# Side-chain swaps in a minibinder against a DUF6285 protein

The starting design is a 78-residue helical minibinder that lays its second helix across a largely helical surface of a DUF6285 domain-containing protein from a Leptospiraceae bacterium. All structures and binding outcomes here come from computation, not experiment.

Target sequence: MQDKPEAADLMDAIQEFLMKEILPFVKERDDLSFKTLVSWNMLGVMAREFRTGEHFINAEFERLHALLNLNPDDPQLTTPDTYIEKMELCRQLNHKLAEQIRNGHFEGDLTPDHPIWQHVRETLRETLSVSNPRFSV

Starting design: MLKIENIDNLSFKSAFYYFIFPKFYLKSVIYYFLKDDYDKIYDVLKEFFEEYVGIDVPEEIKNMSLEEILDYVDEKLS

Computed backbone of the complex, before any changes:
Amino acid sequence: MQDKPEAADLMDAIQEFLMKEILPFVKERDDLSFKTLVSWNMLGVMAREFRTGEHFINAEFERLHALLNLNPDDPQLTTPDTYIEKMELCRQLNHKLAEQIRNGHFEGDLTPDHPIWQHVRETLRETLSVSNPRFSV
Amino acid sequence: MLKIENIDNLSFKSAFYYFIFPKFYLKSVIYYFLKDDYDKIYDVLKEFFEEYVGIDVPEEIKNMSLEEILDYVDEKLS
Repeated sequence: MQDKPEAADLMDAIQEFLMKEILPFVKERDDLSFKTLVSWNMLGVMAREFRTGEHFINAEFERLHALLNLNPDDPQLTTPDTYIEKMELCRQLNHKLAEQIRNGHFEGDLTPDHPIWQHVRETLRETLSVSNPRFSV
Repeated sequence: MLKIENIDNLSFKSAFYYFIFPKFYLKSVIYYFLKDDYDKIYDVLKEFFEEYVGIDVPEEIKNMSLEEILDYVDEKLS
């Protein structure tokens, strides 16, 4: 493979540079130091997404397909080829699911073993393993 | 701060909000923060809270740091 170091390895290297060299240099500027920390964290998120994101998005789609009872013959619902297209499709399906949840358009009582509950928790675990929805200060 | 080990302790309502916010809103908040566009951060938060949580977001958020904004979000999602 001729593209070593890979993009995620370059993100790790930039993370190290920001943390070890830039952050100490700007530490007395609260605005710059916090932006440096946010940037450092986002590079970590992107590196983890690059390494593992396709695995998680495929698992997420499988759950959404089953949960929404999607028509297997609908050509608009075939799995796209690219990660970005898979992300967009899952975003649209989760938005549809979120509207059904908000409007009460689902069957049964929302107990912990309900498929919606299971999807929400598993998706949240996957999200936290790649990214943190909140930054530590 | 929400951690993986705490997910099973969430109510469904809180788990649902922590499912929605990162999926649709958090990266926009960070994007506008890096561009110093706090008016847009306010617009993003307003959309989330009014559409999904059902509360009004105070204008004071425009004067908050990102840390304070994230604390506010976490408090309201709990």

On binder helix 2, Phe12, Phe16 and Phe19 cover a mostly nonpolar target patch around Ile101, Trp117 and Val120, while Lys23 and Lys27 pair with target Glu60 and Glu49. The far end of that helix, together with helix 5, meets the target around Phe34 and Phe135. Binder helix 1 lies along the target stretch from Arg121 to Ser129.

Each variant is compared with the template, the best design so far. Swapped residues always belong to the binder, and the residues they touch to the target.

1. Asn6 to Asp changes a helix 1 residue with no stable contact, and Phe33 to Tyr changes a helix 2 ring resting on Phe34, Lys35 and Val38. The variant is predicted to underperform the template by a wide margin. It cannot be placed reliably on the target, so no contacts explain the loss.

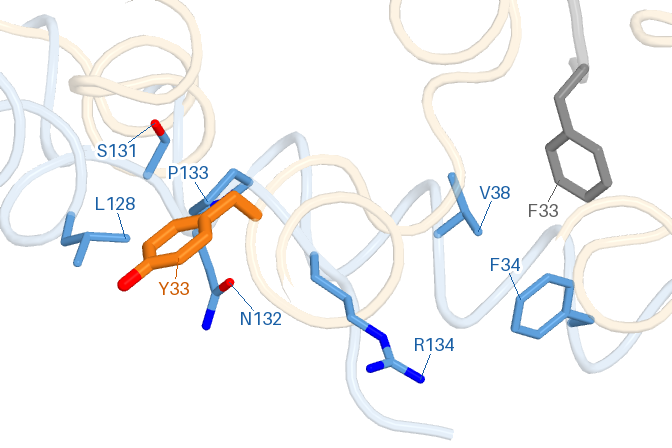
Phe33 to Tyr overlaid on the template's pose near target Phe34, Val38 and Pro133, with the old side chain gray, the new one orange and target residues blue. Each close-up shows one of several predicted models, with close polar atoms joined by dashes; the description keeps to bonds found in a majority of the models.

2. Phe33 to Tyr, at the same site, is paired with Ile61 to Leu, at a helix 4 position with no lasting target contact. Modelled with the target, this seems a far weaker binder. Its placement is again uncertain, and neither variant separates the tyrosine from its companion swap.

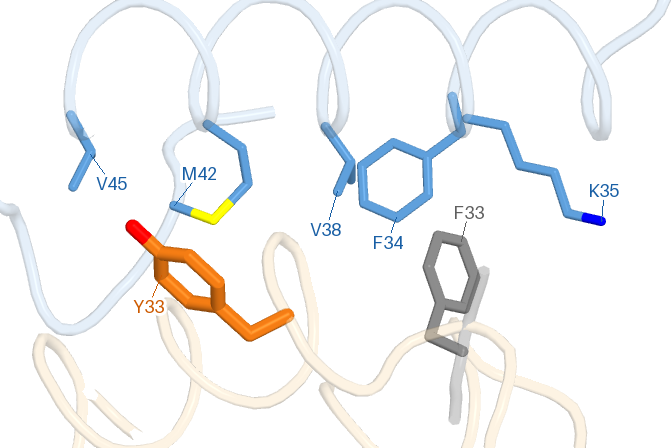
Phe33 to Tyr overlaid on the template's pose near target Phe34, Lys35 and Val38.

3. Ile7 to Thr alters a helix 1 residue lying against Arg121, Leu124, Arg125 and Leu128, while Tyr52 to Gln alters a helix 3 residue that grazes His95 and Arg102. The calculation suggests much poorer binding. No dependable pose emerges, although a smaller, polar threonine plausibly suits the target's leucines less well.

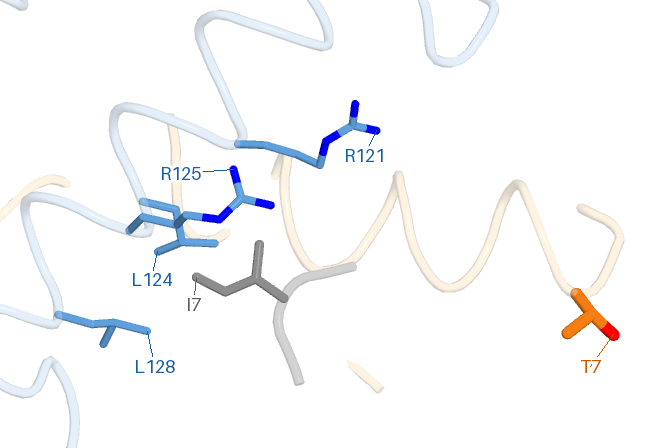
Ile7 to Thr overlaid on the template's pose beside target Arg121, Leu124, Arg125 and Leu128.

4. Phe19 to Tyr and Tyr31 to Phe both fall in helix 2. Phe19 touches Asn94, His119, Val120 and Thr123, whereas Tyr31 has no regular partner. With these swaps, recognition of the target is expected to improve greatly, and the variant becomes the template. Tyr19 hydrogen-bonds to Asn94 and His119 while packing against Val120, Thr123 and Leu124. Phe31 stays unengaged, so the likelier cause is the new hydroxyl, which satisfies polar groups at the edge of a nonpolar patch.

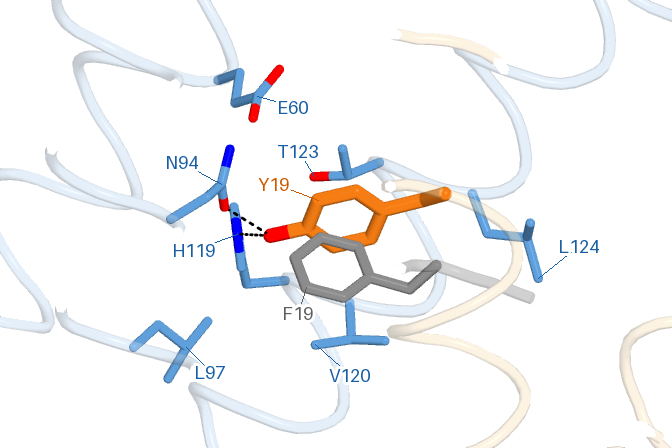
Phe19 to Tyr among target Asn94, His119, Val120 and Thr123.

5. Ala15 to Leu, Phe24 to Leu and Glu51 to Lys come together. In helix 2, Ala15 just reaches Val120 and Leu124, and Phe24 rests on Met87 and Arg91; in helix 3, Glu51 touches His95 and has a backbone hydrogen bond with Arg102. Predicted affinity comes out lower. Leu15 meets Trp117, Val120 and Arg121, Leu24 trades Met87 for His95, and Lys51 pairs with Glu99. Binder Phe16 loses target Leu97 and Val120, but the mixed changes single out no cause.

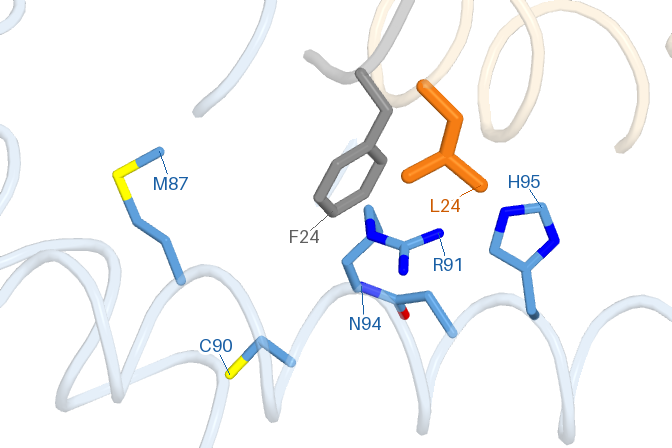
Phe24 to Leu near target Met87, Arg91 and His95.

6. Ala15 to Leu is combined with Tyr17 to His and Pro22 to Tyr, all in helix 2. Ala15 only brushes the target, Tyr17 has no stable contact, and Pro22 sits on Thr127. The modelled hold on the target is stronger, and all three swaps are carried forward. The pose shifts, with Leu15 against Trp117, Val120 and Arg121, and Tyr22 against Leu124 and Leu128. The larger side chains probably bury more nonpolar surface, and removing a proline may steady the helix.

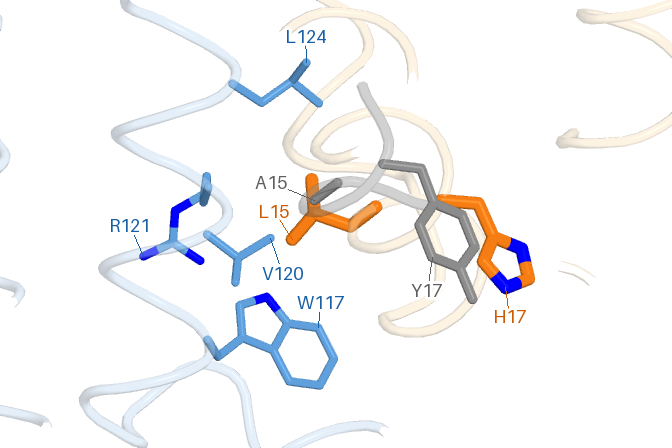
Ala15 to Leu and Tyr17 to His, with target Trp117, Val120, Arg121 and Leu124.

7. Ile7 to Arg changes the residue bedded among Arg121, Leu124, Arg125 and Leu128, and Glu67 to Ser changes a helix 5 contact with Phe34. This binder is predicted to fall far short of the template. Arg7 finds no stable partner, Ser67 touches Ser136 instead, and binder Asp8 loses its salt bridge to target Arg125. A positive charge is probably unwelcome between the target's arginines.

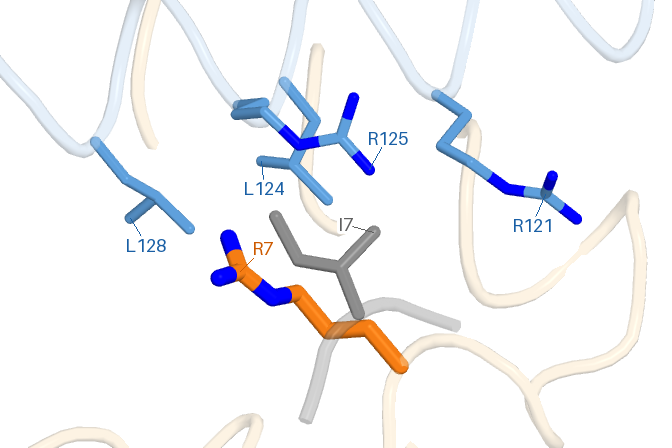
Ile7 to Arg beside target Arg121, Leu124, Arg125 and Leu128.

8. Ile7 to Phe, at that same site, accompanies Leu66 to Ser, where the helix 5 leucine touches Phe34 and Phe135. In the modelled complex, the variant appears to bind much more weakly. Phe7 retains the isoleucine's partners, but Ser66 keeps only Phe34. Binder Phe33 loses target Lys35 and Val38, and the Asp8 bridge to target Arg125 breaks. Either added bulk at position 7 or lost packing at 66 could be responsible.

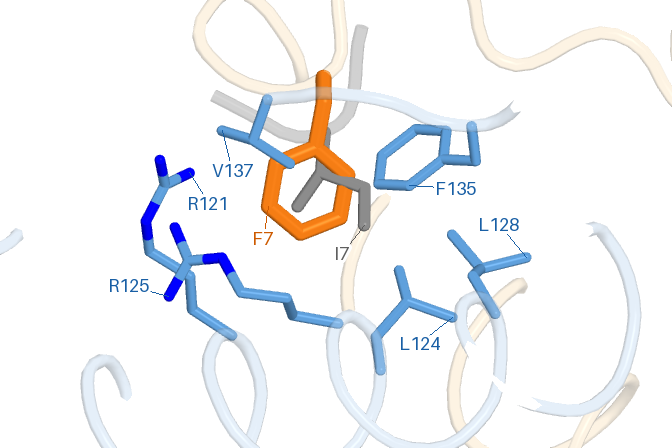
Ile7 to Phe with target Arg121, Leu124, Arg125, Leu128 and Phe135.

9. Ile7 to Val shortens the same helix 1 contact, and Phe16 to Ile replaces a ring lying on Ala98 and Ile101. Computation points to poorer binding. Val7 no longer reaches Leu128, and Ile16 exchanges Ala98 for Val120. Both remain nonpolar, which suggests that reach and shape matter as well as hydrophobicity.

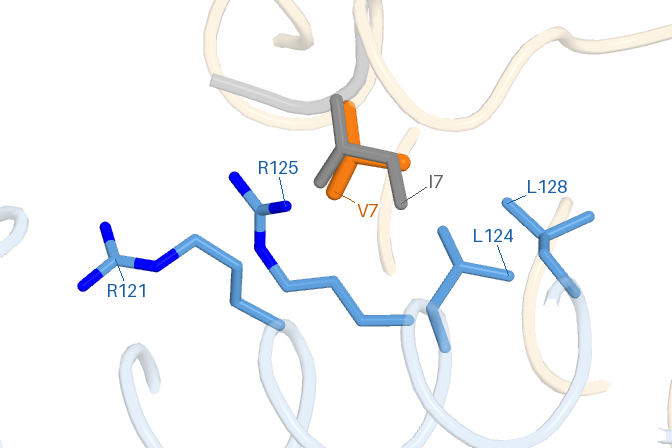
Ile7 to Val beside target Arg121, Leu124, Arg125 and Leu128.

10. Phe33 to Tyr is joined by Glu51 to Lys. Phe33 rests on Phe34, Lys35 and Val38, while Glu51 now has a salt bridge and a backbone hydrogen bond with Arg102. Once both are made, predicted recognition improves, and this variant becomes the template. Tyr33 keeps the same partners, and Lys51 merely packs against Arg102, so the contacts do not explain the gain. Both swaps appeared in losing variants, so their effect may depend on the surrounding sequence.

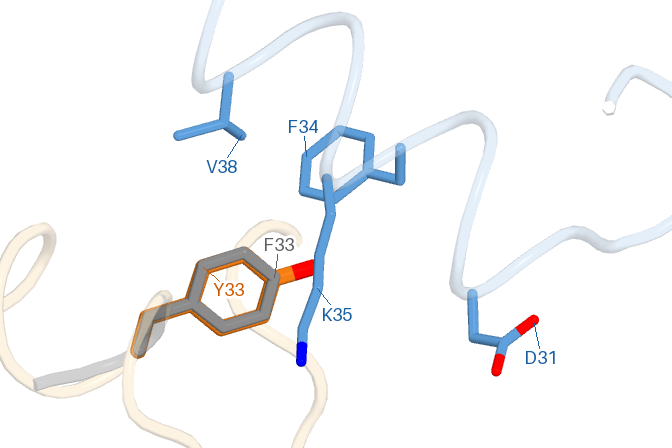
Phe33 to Tyr with target Asp31, Phe34, Lys35 and Val38.

11. Phe12 to Asn replaces a ring nestled among Ile101, Leu110, Ile116, Trp117 and Val120, and Asp36 to Glu lengthens a loop residue paired with Lys35. The swaps seem to leave computed affinity lower. Glu36 preserves the salt bridge, but Asn12 touches only Trp117. The likely cost is a hydrophobic pocket that a small amide cannot fill.

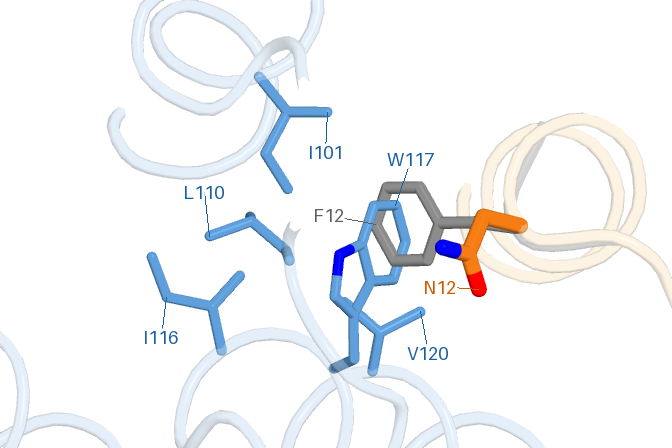
Phe12 to Asn among target Ile101, Leu110, Ile116, Trp117 and Val120.

12. Leu15 to Ala and Tyr33 to Phe restore starting residues, alongside Ile30 to Val in the same helix. Leu15 covers Trp117, Val120 and Arg121, Tyr33 meets Phe34, Lys35 and Val38, and Ile30 touches Met42, Pro133 and Phe135. The binder's predicted hold is weaker. Ala15 keeps only Trp117 and Val30 only Met42, while Phe33 retains its partners. Thinner packing at positions 15 and 30 is the probable reason.

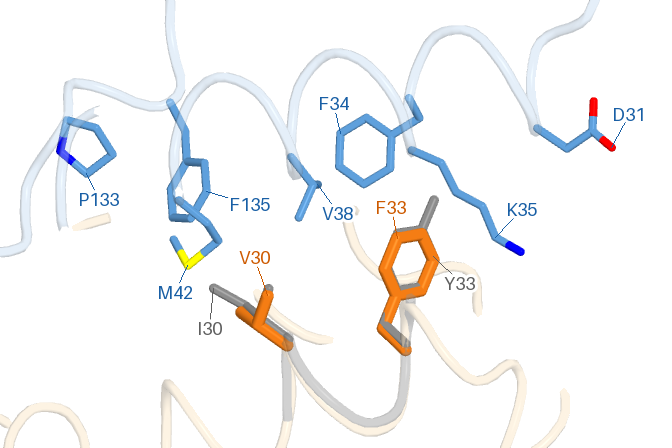
Tyr33 to Phe and Ile30 to Val near target Phe34, Val38, Met42 and Phe135.

13. Phe16 to Leu changes the contact with Ala98 and Ile101, and Lys23 to Gln neutralizes a residue that pairs with Glu60 and touches Thr123. The variant is predicted to bind less well than the template. Leu16 retains only Ile101, and Gln23 hydrogen-bonds to Asn94. That neutral bond may not repay the lost charge pair and ring packing.

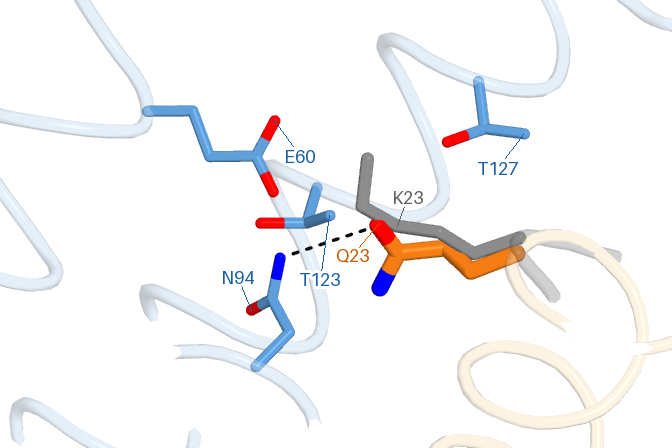
Lys23 to Gln with target Glu60, Asn94, Thr123 and Thr127.

14. Phe12 to Leu puts an aliphatic side chain at the hydrophobic pocket, and Tyr52 to Ile replaces a ring now resting on Ala98 and Arg102. As modelled, this is a far weaker binder. Leu12 reaches only Trp117, while Ile52 touches His95 and forms a backbone hydrogen bond with Arg102. Nonpolar character alone seems insufficient for the pocket, though position 52 may share the cost.

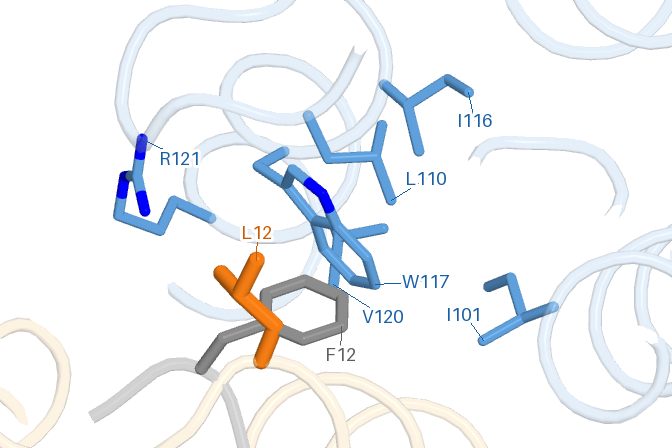
Phe12 to Leu among target Ile101, Leu110, Ile116, Trp117 and Val120.

15. Leu2 to Trp enlarges an N-terminal loop residue lying on Leu124 and Leu128, and Lys23 to His replaces the partner of Glu60. The prediction is for much poorer binding. Trp2 makes no lasting contact, and binder Ile4 and Ile7 lose target Ser129 and Leu128, respectively. His23 hydrogen-bonds to Glu60 and Asn94 without a salt bridge. A loosened N-terminus and a mostly uncharged histidine could both contribute.

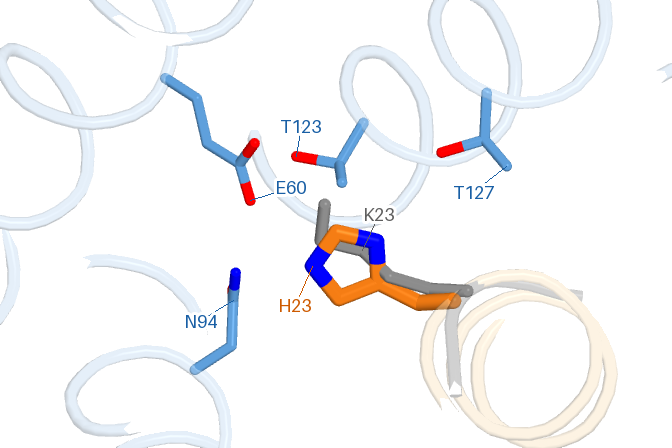
Lys23 to His with target Glu60, Asn94, Thr123 and Thr127.

16. Asp8 to Lys reverses a helix 1 charge paired with Arg125, and Leu10 to Ile alters a loop residue that skims Trp117. With these changes, recognition is expected to deteriorate. Ile10 makes the same glancing contact, whereas Lys8 has no steady partner. The charge reversal is the likelier cause, since this part of the target presents arginines.

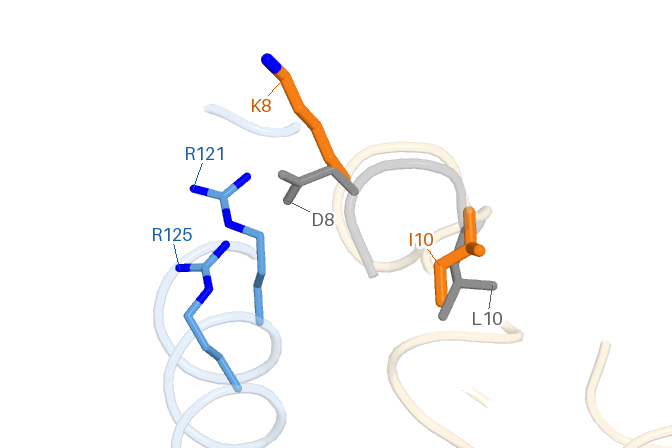
Asp8 to Lys and Leu10 to Ile, with target Arg121 and Arg125.

17. Leu15 to His changes the contact with Trp117, Val120 and Arg121, and Tyr19 to Arg replaces a residue that hydrogen-bonds to Asn94 and lies on Val120 and Thr123. Modelled affinity ends up far lower. His15 adds Leu124, and Arg19 pairs with Glu60 and hydrogen-bonds to Thr123, but leaves Asn94 and Val120. Burying polar groups on this largely nonpolar surface probably costs more than the new bonds return.

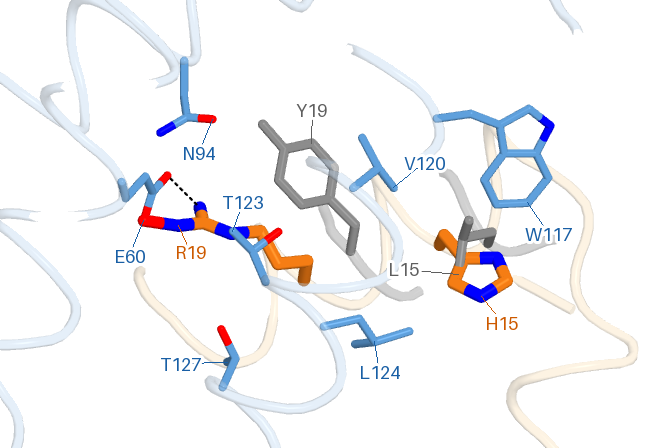
Tyr19 to Arg and Leu15 to His near target Glu60, Asn94, Trp117 and Val120.

18. Phe12 to Met, Phe16 to Ile and Asp36 to Glu alter, respectively, the pocket ring, the ring on Ala98 and Ile101, and the partner of Lys35. The computed hold on the target is much weaker. Met12 touches only Trp117, Ile16 meets Ile101 and Trp117, and Glu36 keeps the salt bridge. Like asparagine and leucine, methionine apparently fails to fill the pocket, and losing the neighboring ring may compound this.

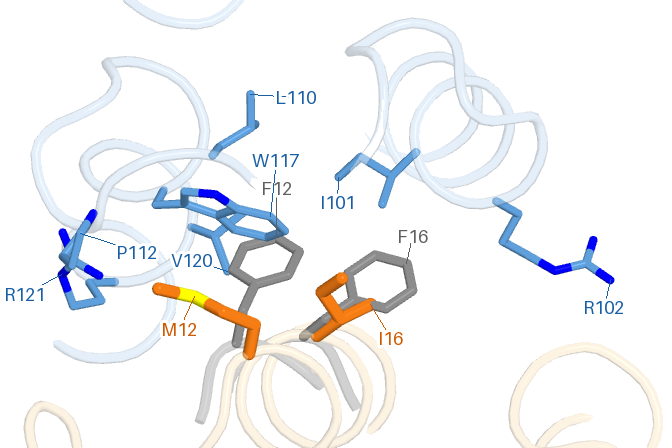
Phe12 to Met and Phe16 to Ile among target Ile101, Leu110, Trp117 and Val120.

19. Met1 to Gln changes a residue in light contact with Asn132 and Pro133, and Ile7 to Tyr changes the one set among Arg121, Leu124, Arg125 and Leu128. The variant is predicted to underperform the template. Gln1 has no stable contact, Tyr7 misses Leu128, and binder Leu2 comes off target Leu124 and Leu128. The bulkier ring may unseat the binder's N-terminal segment.

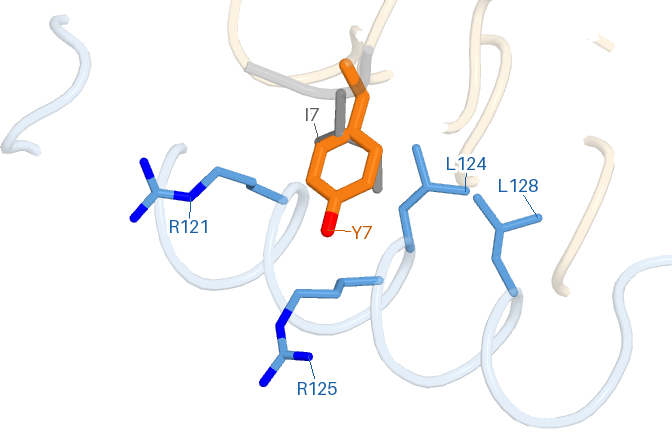
Ile7 to Tyr beside target Arg121, Leu124, Arg125 and Leu128.

The best design overall is variant 10, which has a confidently modelled interface and is predicted to bind far better than the starting design. It carries Phe19 to Tyr and Tyr31 to Phe from variant 4; Ala15 to Leu, Tyr17 to His and Pro22 to Tyr from variant 6; and its own Phe33 to Tyr and Glu51 to Lys.

Final design: MLKIENIDNLSFKSLFHYYIFYKFYLKSVIFYYLKDDYDKIYDVLKEFFEKYVGIDVPEEIKNMSLEEILDYVDEKLS

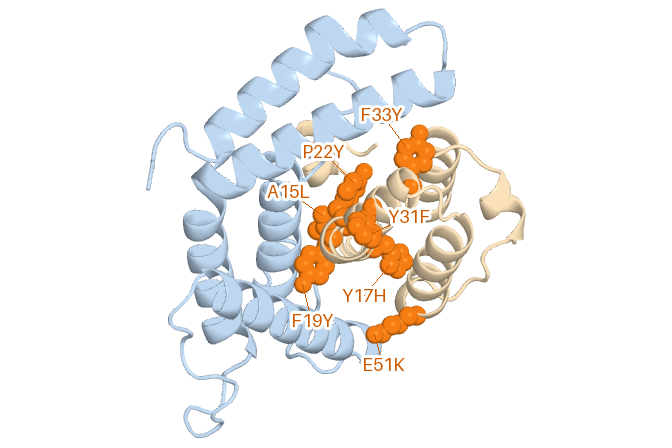
The final complex, with the target pale blue, the binder pale orange and side chains that differ from the start as orange spheres.

The predictions favor a binder whose second helix presents large nonpolar side chains, although every variant combines swaps and each positional preference is therefore an inference. Phe12 fills the target pocket lined by Ile101, Leu110, Ile116, Trp117 and Val120, flanked by binder Leu15 and Phe16. Position 19 suits a tyrosine, whose ring packs while its hydroxyl reaches target Asn94. Binder Tyr22, Ile30, an aromatic residue at 33 and Leu66 extend the packing, while Leu2 and a medium-sized, branched Ile7 cover target Leu124 and Leu128.

Around this core, the favored design matches charges: binder Asp8 with target Arg125, Lys23 with Glu60, the untested Lys27 with Glu49, and an acid at 36 with Lys35. The predictions argue against removing the rings at binder positions 12 and 16, trimming 15, 30 or 66, making 7 smaller, bulkier or charged, and giving up the charge pairs at 8 and 23. They also disfavor trading nonpolar packing at 15 and 19 for strongly polar side chains, even when a new salt bridge results.